Scientist: The target is a bacterial Suppressor of fused domain protein. Its sequence is: MDIAEYKRRYGESDDAAPGWDAIDARLREVYGEQEPRHWGSLIKYILGGPDPLDGISAYECESGGKPHLHFCTYGYSSLYYDEESVGAECSKFGFEMTFRLATPLPPTEEPNWVLNLLNNLARYVFKSGRWFEPYHWIPANGPIRVDYPTDLVGLAFALDPALAPIDTPHGRVEFIQAFGITANELERLKSKAATCEQVIEGHRRSNPLMVTELDRQDAEPAAAPDPAT

The starting design is an 89-residue minibinder: MTLEEVKNNPKFKELAEKLRERLIKYFEENGEEFSEELFEEIKLAFIVAVAKKFSLKSIRRQYGDEFVELLKSIGMLDELLDLIKEMNN

The two are predicted to dock like this:
């Protein structure tokens, strides 16, 4: 889309959000008429507050036989009217982040800890200028849910299996899904005993949507390493 | 309109006074203490919504579902939307 067409289409609307609309359109292809639960940012974030994400939506998903919430962020990509972004290859950081949390549907507790996790990841990205790509991984420096008995102490990243990349007027946006990993998995990644692709693709056989389960545990540590690998 | 123009507009100031009164009543009815900080955050959200001519869709997008439900419960959502419409005529 050239700049003249962009101005014609969006330039007369005071609240145009071409990037946001493109993300919503992709999600609507998956979830149809389901309205997500949505958290925005309060005004100080719009005017330069400390939290870099403009919003987070959560959809209820039953696919794959694991009831879960599917979260999607708004704010890593260029969301609003912005003539300088027109025709860019990538929209700002070039992605939005997703996360799938196993939970009863309808949910029985507030997912505030997930909102905090996603916002903390965004602070890391915006402060450091580093971003996430498929098969990247990080330690979470503790459990992914604080004060909860979980073995998940790290995150691995892959393309979201249900959300193909989109082309927006501001450039391309990919959907990068975070997945909780255990201390054993994290140690294998650190020691290079496994690659992140091996860890993720190994899970995908029984968990094709890569749903994070807080109660997931490692195999018994007395088991010998697989001699065939 | 700029944020300062909205903030200083007499019709907006009247709406902001109404917002304050209804929030005080809301917290009293729910057994909670009124928060001046929360009032100022909501007031600023109103200023931005008026300045940018937000629709309901844009208000929900920017501030979330709980904010919209709060405004509905204290009768302030329609008041805000009416002011946005009035100030754009």
């Amino acid at each position: 889309m050239d700049i003249a067409e962009y101005k014609r289409r969006y330039g007369e609307s005071d609240d145009a959000a071409p990037g946001w609309d493109a993300i919503d359109a992709r999600l609507r292809e998956v979830y149809g008429e389901q309205e997500p639960r949505h958290w925005g940012s309060l005004i100080k974030y719009i005017l330069g507050g400390p939290d870099p994400l403009d919003g987070i939506s959560a959809y209820e998903c039953e696919s794959g036989g694991k009831p879960h919430l599917h979260f999607c962020t708004y704010g890593y990509s260029s969301l609003y009217y912005d003539e300088e972004s027109v025709g860019a290859e990538c929209s700002k950081f070039g992605f939005e982040m997703t996360f799938r949390l196993a939970t009863p549907l309808p949910p029985t507790e507030e997912p505030n800890w997930v909102l905090n996790l996603l916002n903390n990841l965004a602070r890391y990205v915006f402060k450091s200028g580093r971003w996430f790509e498929p098969y990247h991984w990080i330690p979470a420096n503790g459990p992914i849910r604080v004060d909860y008995p979980t073995d998940l102490v790290g995150l691995a990243f892959a393309l979201d299996p249900a959300l193909a990349p989109i082309d927006t007027p501001h450039g391309r946006v990919e959907f990068i899904q975070a997945f909780g990993i255990t201390a054993n998995e994290l140690e294998r990644l650190k020691s290079k005993a496994a690659t992140c692709e091996q860890v993720i693709e190994g899970h995908r056989r029984s968990n094709p949507l890569m749903v994070t389960e807080l109660d997931r545990q490692d195999a018994e540590p007395a088991a010998a390493p697989d001699p065939a690998t | 309109m700029t944020l300062e123009e909205v903030k200083n507009n007499p019709k907006f100031k009247e709406l902001a006074e109404k917002l304050r009164e209804r929030l005080i009543k809301y917290f009293e009815e729910n057994g909670e203490e009124f928060s001046e900080e929360l009032f100022e955050e909501i007031k600023l959200a109103f200023i931005v919504a008026v300045a940018k001519k937000f629709s309901l869709k844009s208000i929900r997008r920017q501030y979330g579902d709980e904010f919209v439900e709060l405004l509905k419960s204290i009768g302030m959502l329609d008041e805000l939307l009416d002011l946005i419409k009035e100030m754009n005529n």

What is the site like?

Colleague: It includes a target loop carrying D14 and D15, a helix with W20, D21 and D24, and a stretch from E35 through the strand residues R37, H38 and W39 into a loop with L42, I43 and K44. Y80 is also part of it. All structures and outcomes here are computed, and none has been checked by experiment.

Scientist: What happens when the binder takes A45→I + V48→Y + Q62→M?

Colleague: The modelled interface deteriorates sharply. In helix 4, the binder's Q62 makes a backbone hydrogen bond with target S41 and a hydrogen bond to target Y80. Methionine lacks glutamine's amide and only grazes that region. In helix 3, I45 rests on target L42 where alanine just brushed I43, and position 48 has no steady contact either way. Binder S55 gains hydrogen bonds to target D15. Losing the glutamine may be the cost, but these changes come together, so none can be singled out.

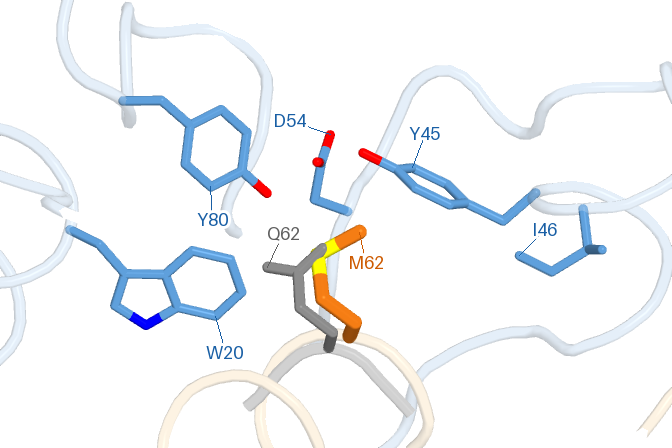
Q62→M near target W20, D54 and Y80, with the old side chain gray, the new one orange and target residues blue. These views use one predicted model apiece and draw its polar contacts as dashes; only those that persist from model to model count as bonds in the text.

Scientist: And L38→Y, in the binder's helix 3?

Colleague: That is a better predicted binder, and it becomes the parent, the design that further changes build on. The leucine has no steady contact with the target, whereas tyrosine packs against target L42. The longer aromatic side chain probably helps cover that hydrophobic loop residue.

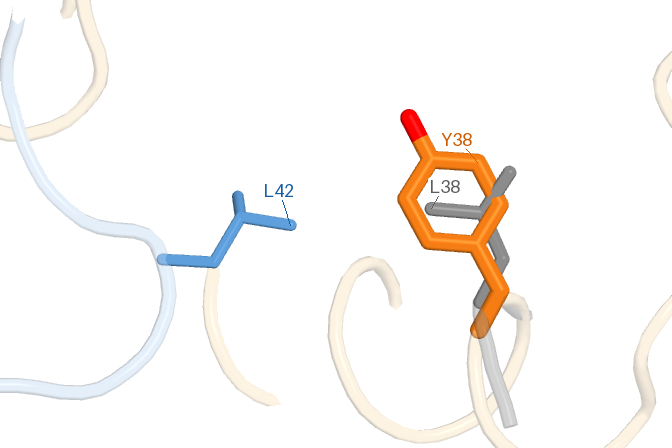
L38→Y beside target L42.

Scientist: What about K52→S, in the same helix?

Colleague: This variant is a poorer predicted binder, so the parent stays. The lysine lightly touches target D14 and D15, and serine brushes only D14. A positive charge near these aspartates may be useful even without a steady salt bridge.

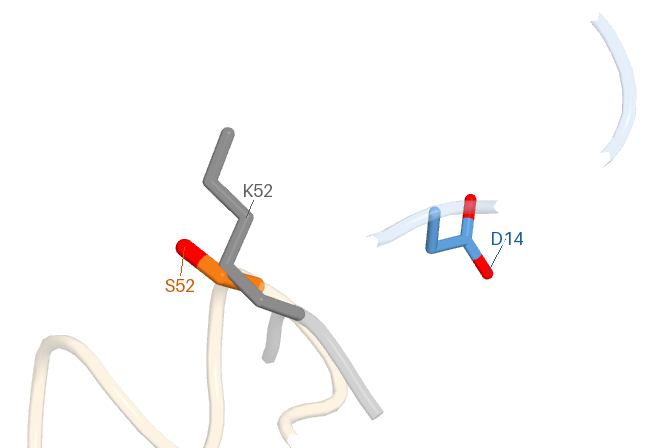
K52→S near target D14.

Scientist: How does E66→S + V68→I + S73→A fare, all in binder helix 5?

Colleague: The modelled interface improves, and all three changes carry forward. E66 forms a salt bridge with target R37 but also lies close to the like charge of target E110. Serine hydrogen-bonds to R37 instead, and binder E69 takes up a salt bridge with it. Positions 68 and 73 have no steady target contact before or after, and binder Q62 loses its bond to target Y80. Relief of repulsion is a plausible reason for the gain, though no change is isolated.

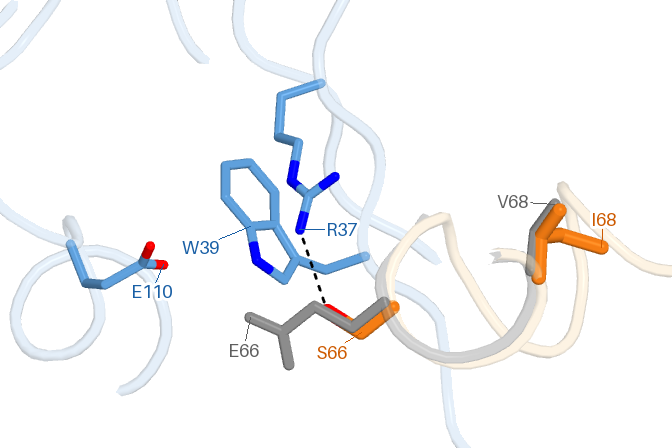
E66→S + V68→I, with target R37, W39 and E110.

Scientist: What does S55→E + R60→T + R61→T do?

Colleague: It gives a far poorer predicted binder, with no reliable placement on the target. In the parent, the binder's loop residue S55 hydrogen-bonds to target D15. In helix 4, R60 forms a salt bridge with target E35 and bonds to the backbone of P36. R61 lies against target W20, pairs with D21 and D24, and bonds through backbone to H38. Removing both arginines and adding a negative charge probably suits this acidic surface badly.

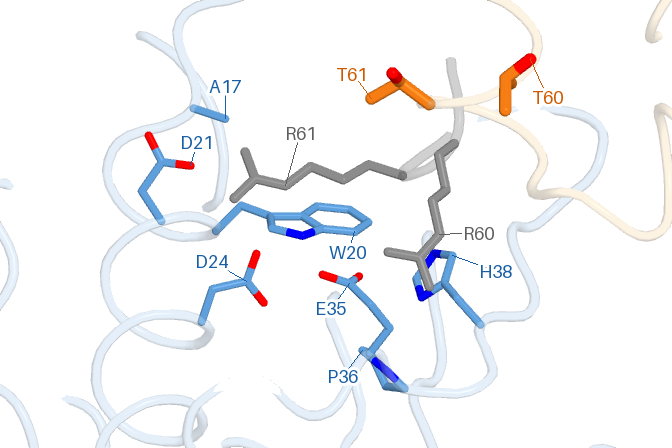
R60→T + R61→T, with target W20, D21, D24, E35, P36 and H38.

Scientist: Suppose the only change is R61→G.

Colleague: Predicted binding is far poorer, and again no dependable bound arrangement emerges. Glycine has nothing to lay against target W20 and no charge for D21 and D24. It also tends to loosen helices. Losing this arginine alone is enough to undo the modelled complex.

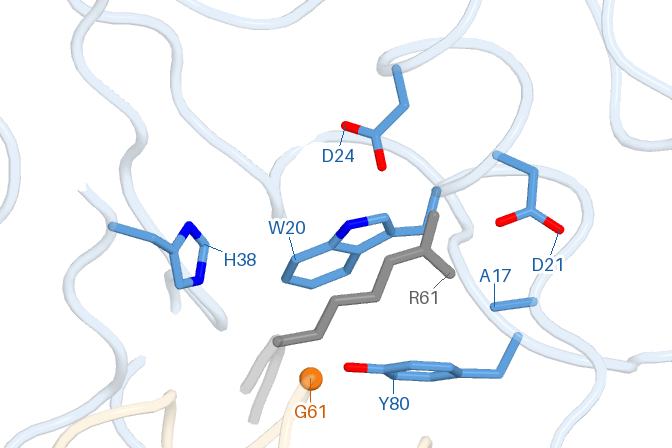
R61→G, with target W20, D21, D24 and H38.

Scientist: And D65→R, at the start of binder helix 5?

Colleague: The modelled interface deteriorates severely, leaving the binder's position uncertain. The parent's D65 sits against target R37 and H38 and hydrogen-bonds to the H38 backbone, including through its own backbone. Arginine is bulkier, cannot accept hydrogen bonds with its side chain, and would bring a positive charge beside R37. Any of these could explain the loss.

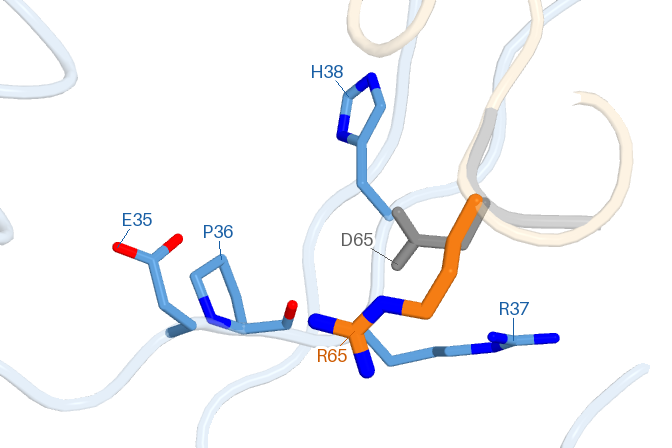
D65→R laid onto the parent's pose, with target E35, P36, R37 and H38.

Scientist: Next door, what comes of S66→M?

Colleague: Predicted binding is about the same, and the parent keeps serine. Methionine gives up the hydrogen bond to target R37 and merely skims R37 and W39, while binder Q62 gains hydrogen bonds to target K44 and Y80. Either those compensate, or the serine's bond matters little.

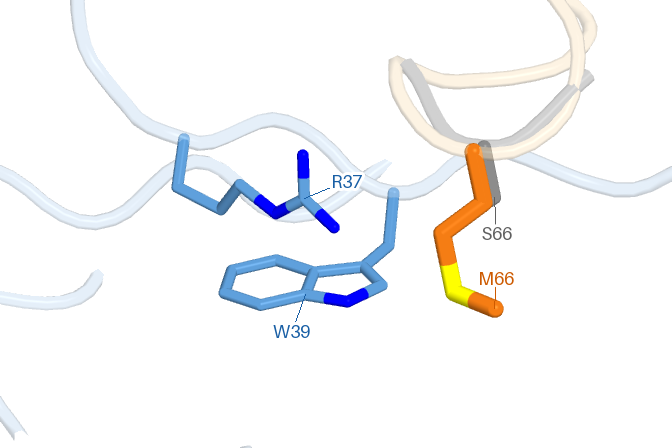
S66→M, with target R37 and W39.

Scientist: What about K53→R, in the binder loop before helix 4?

Colleague: The modelled interface holds level, so lysine stays. Both side chains rest against target D14 and form a salt bridge with it. Either long, positively charged residue seems to serve.

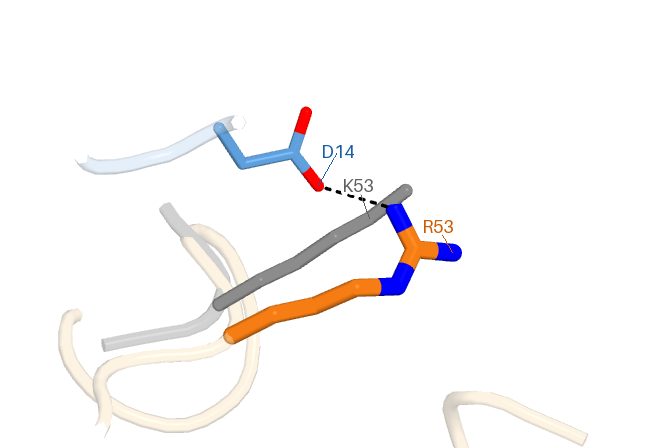
K53→R beside target D14.

Scientist: How does the binder respond to R60→E + R61→Y + Y63→W?

Colleague: It becomes a far poorer predicted binder and has no trustworthy docking position. Glutamate would face target E35 with a like charge, and tyrosine cannot replace R61's salt bridges to target D21 and D24. The parent's Y63, also in helix 4, packs against target L42. Losing R61 could account for the result alone, so we learn little about tryptophan at 63.

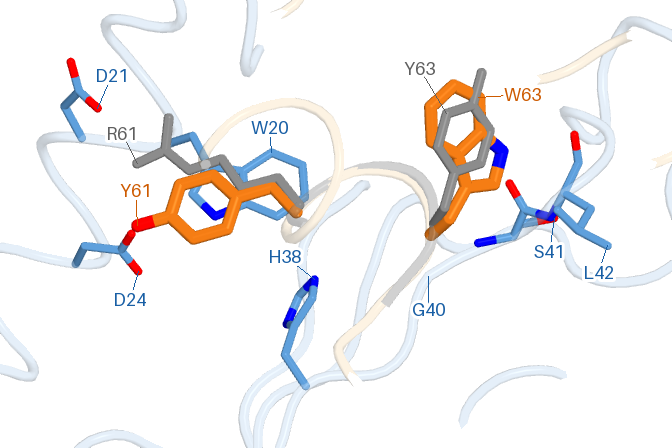
R61→Y + Y63→W laid onto the parent's pose, with target W20, D21, D24, H38 and L42.

Scientist: And R61→Q by itself?

Colleague: Here too the modelled interface deteriorates drastically, with no convincing complex. Glutamine is polar and comfortable in a helix, but it is shorter than arginine and neutral. That suggests the pocket at target W20, D21 and D24 needs arginine's reach and charge, beyond simply an intact helix.

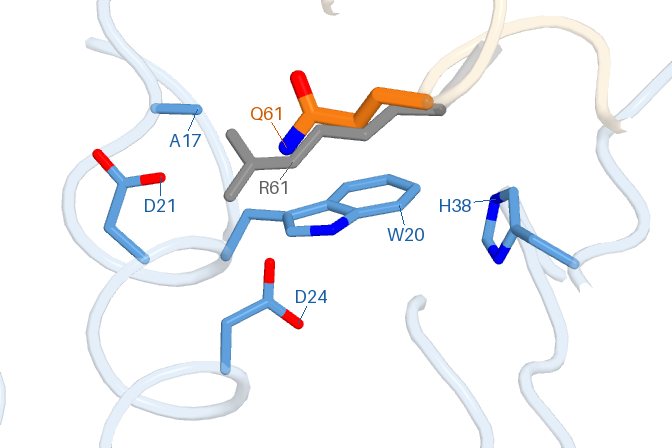
R61→Q, with target W20, D21, D24 and H38.

Scientist: What is the effect of F67→H, in binder helix 5?

Colleague: There is little difference in predicted binding, and the parent is retained. Histidine packs against target L42 as phenylalanine does, so a smaller, more polar ring appears acceptable. Elsewhere, binder L44 gains packing with target I43, and binder K53 loses its packing with target D14.

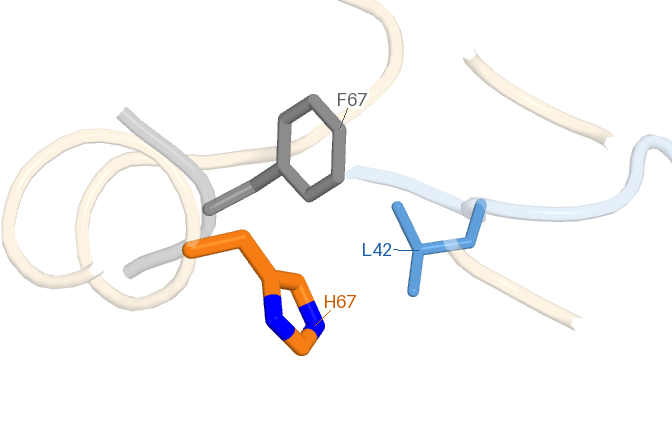
F67→H beside target L42.

Scientist: What about the binder's R60→I?

Colleague: The result is a poorer predicted binder, so arginine stays. The salt bridge to target E35 and the bond to the P36 backbone disappear, and isoleucine only grazes target H38. Binder Q62 gains a hydrogen bond to target K44, apparently too little to compensate. Still, the cost is milder than that of replacing R61.

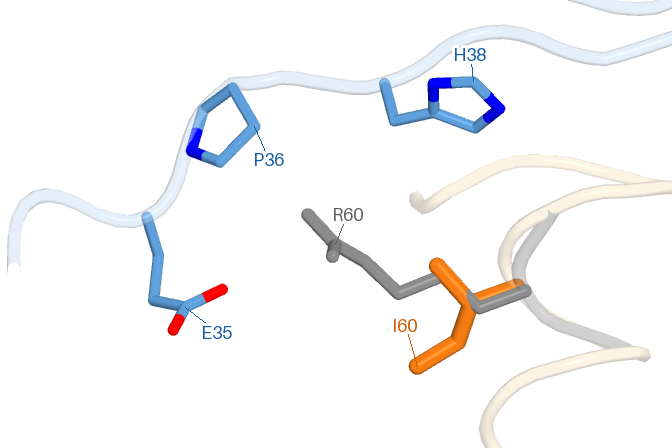
R60→I, with target E35, P36 and H38.

Scientist: How does E41→F + K52→D + G64→I turn out?

Colleague: Predicted binding is far poorer, and the binder cannot be placed with confidence. In the parent, helix 3 residue E41 packs against target I43, K52 brushes target D14, and the loop residue G64 lightly touches target H38, W39 and G40. Aspartate could repel D14, isoleucine could crowd or strain the turn, and phenylalanine may not fit. Their effects cannot be separated.

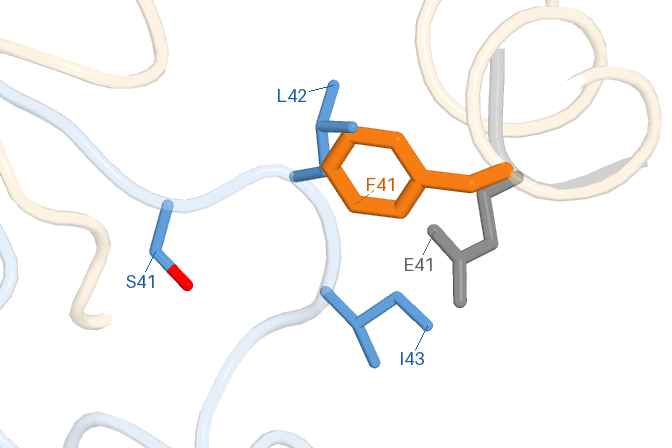
E41→F laid onto the parent's pose, with target S41, L42 and I43.

Scientist: And L56→E, in binder helix 4?

Colleague: The modelled interface improves, and the change is kept. Neither leucine nor glutamate makes steady contact with the target, so direct contacts do not explain it. Elsewhere, binder E41 gains packing with target L42 and binder Q62 gains hydrogen bonds to target K44, while binder K57 loses its salt bridge to target D21. A small shift in how the binder sits may be involved.

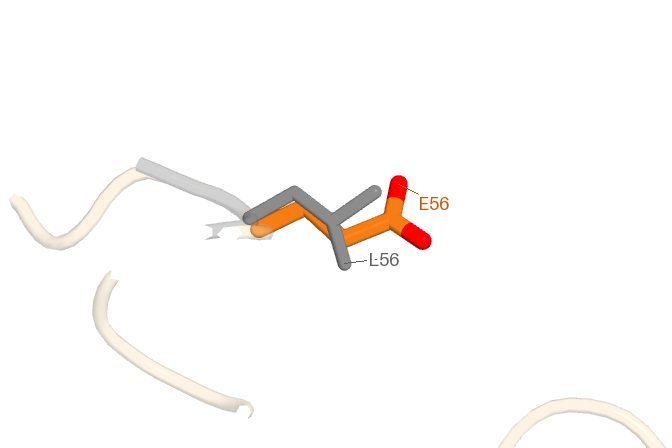
L56→E, with no target residue close enough to be drawn.

Scientist: Which design comes out best overall?

Colleague: The one carrying L38→Y + L56→E + E66→S + V68→I + S73→A. It is a far better predicted binder than the start, with a confidently modelled interface. Its sequence is: MTLEEVKNNPKFKELAEKLRERLIKYFEENGEEFSEEYFEEIKLAFIVAVAKKFSEKSIRRQYGDSFIELLKAIGMLDELLDLIKEMNN

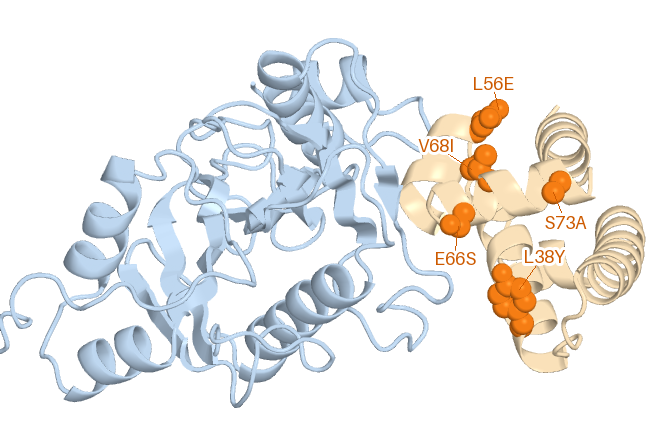
The final complex, with the target pale blue, the binder pale orange and side chains that differ from the start as orange spheres.

Scientist: So what does this target want from a binder?

Colleague: The predictions most strongly favor keeping binder R61 against target W20, D21 and D24, and binder D65 against target R37 and H38. They also favor arginine at binder position 60 for target E35, lysine at 52, and either lysine or arginine at 53 for target D14. Binder S55 and S58 supply hydrogen bonds to target D15, and binder Q62 bonds to target S41, K44 and Y80, though none of these is changed alone.

Around target L42, they favor a cover of rings: tyrosine at binder position 38, alongside Y63 and either phenylalanine or histidine at 67. A neutral residue at binder position 66 appears suitable, with E69 pairing with target R37, and glutamate is preferred to leucine at 56. The things to avoid are stripping positive charge from the side facing the target's acidic residues and putting arginine at binder position 65. Bulk at the binder's G64 turn also deserves caution, although that evidence comes only from a combined variant.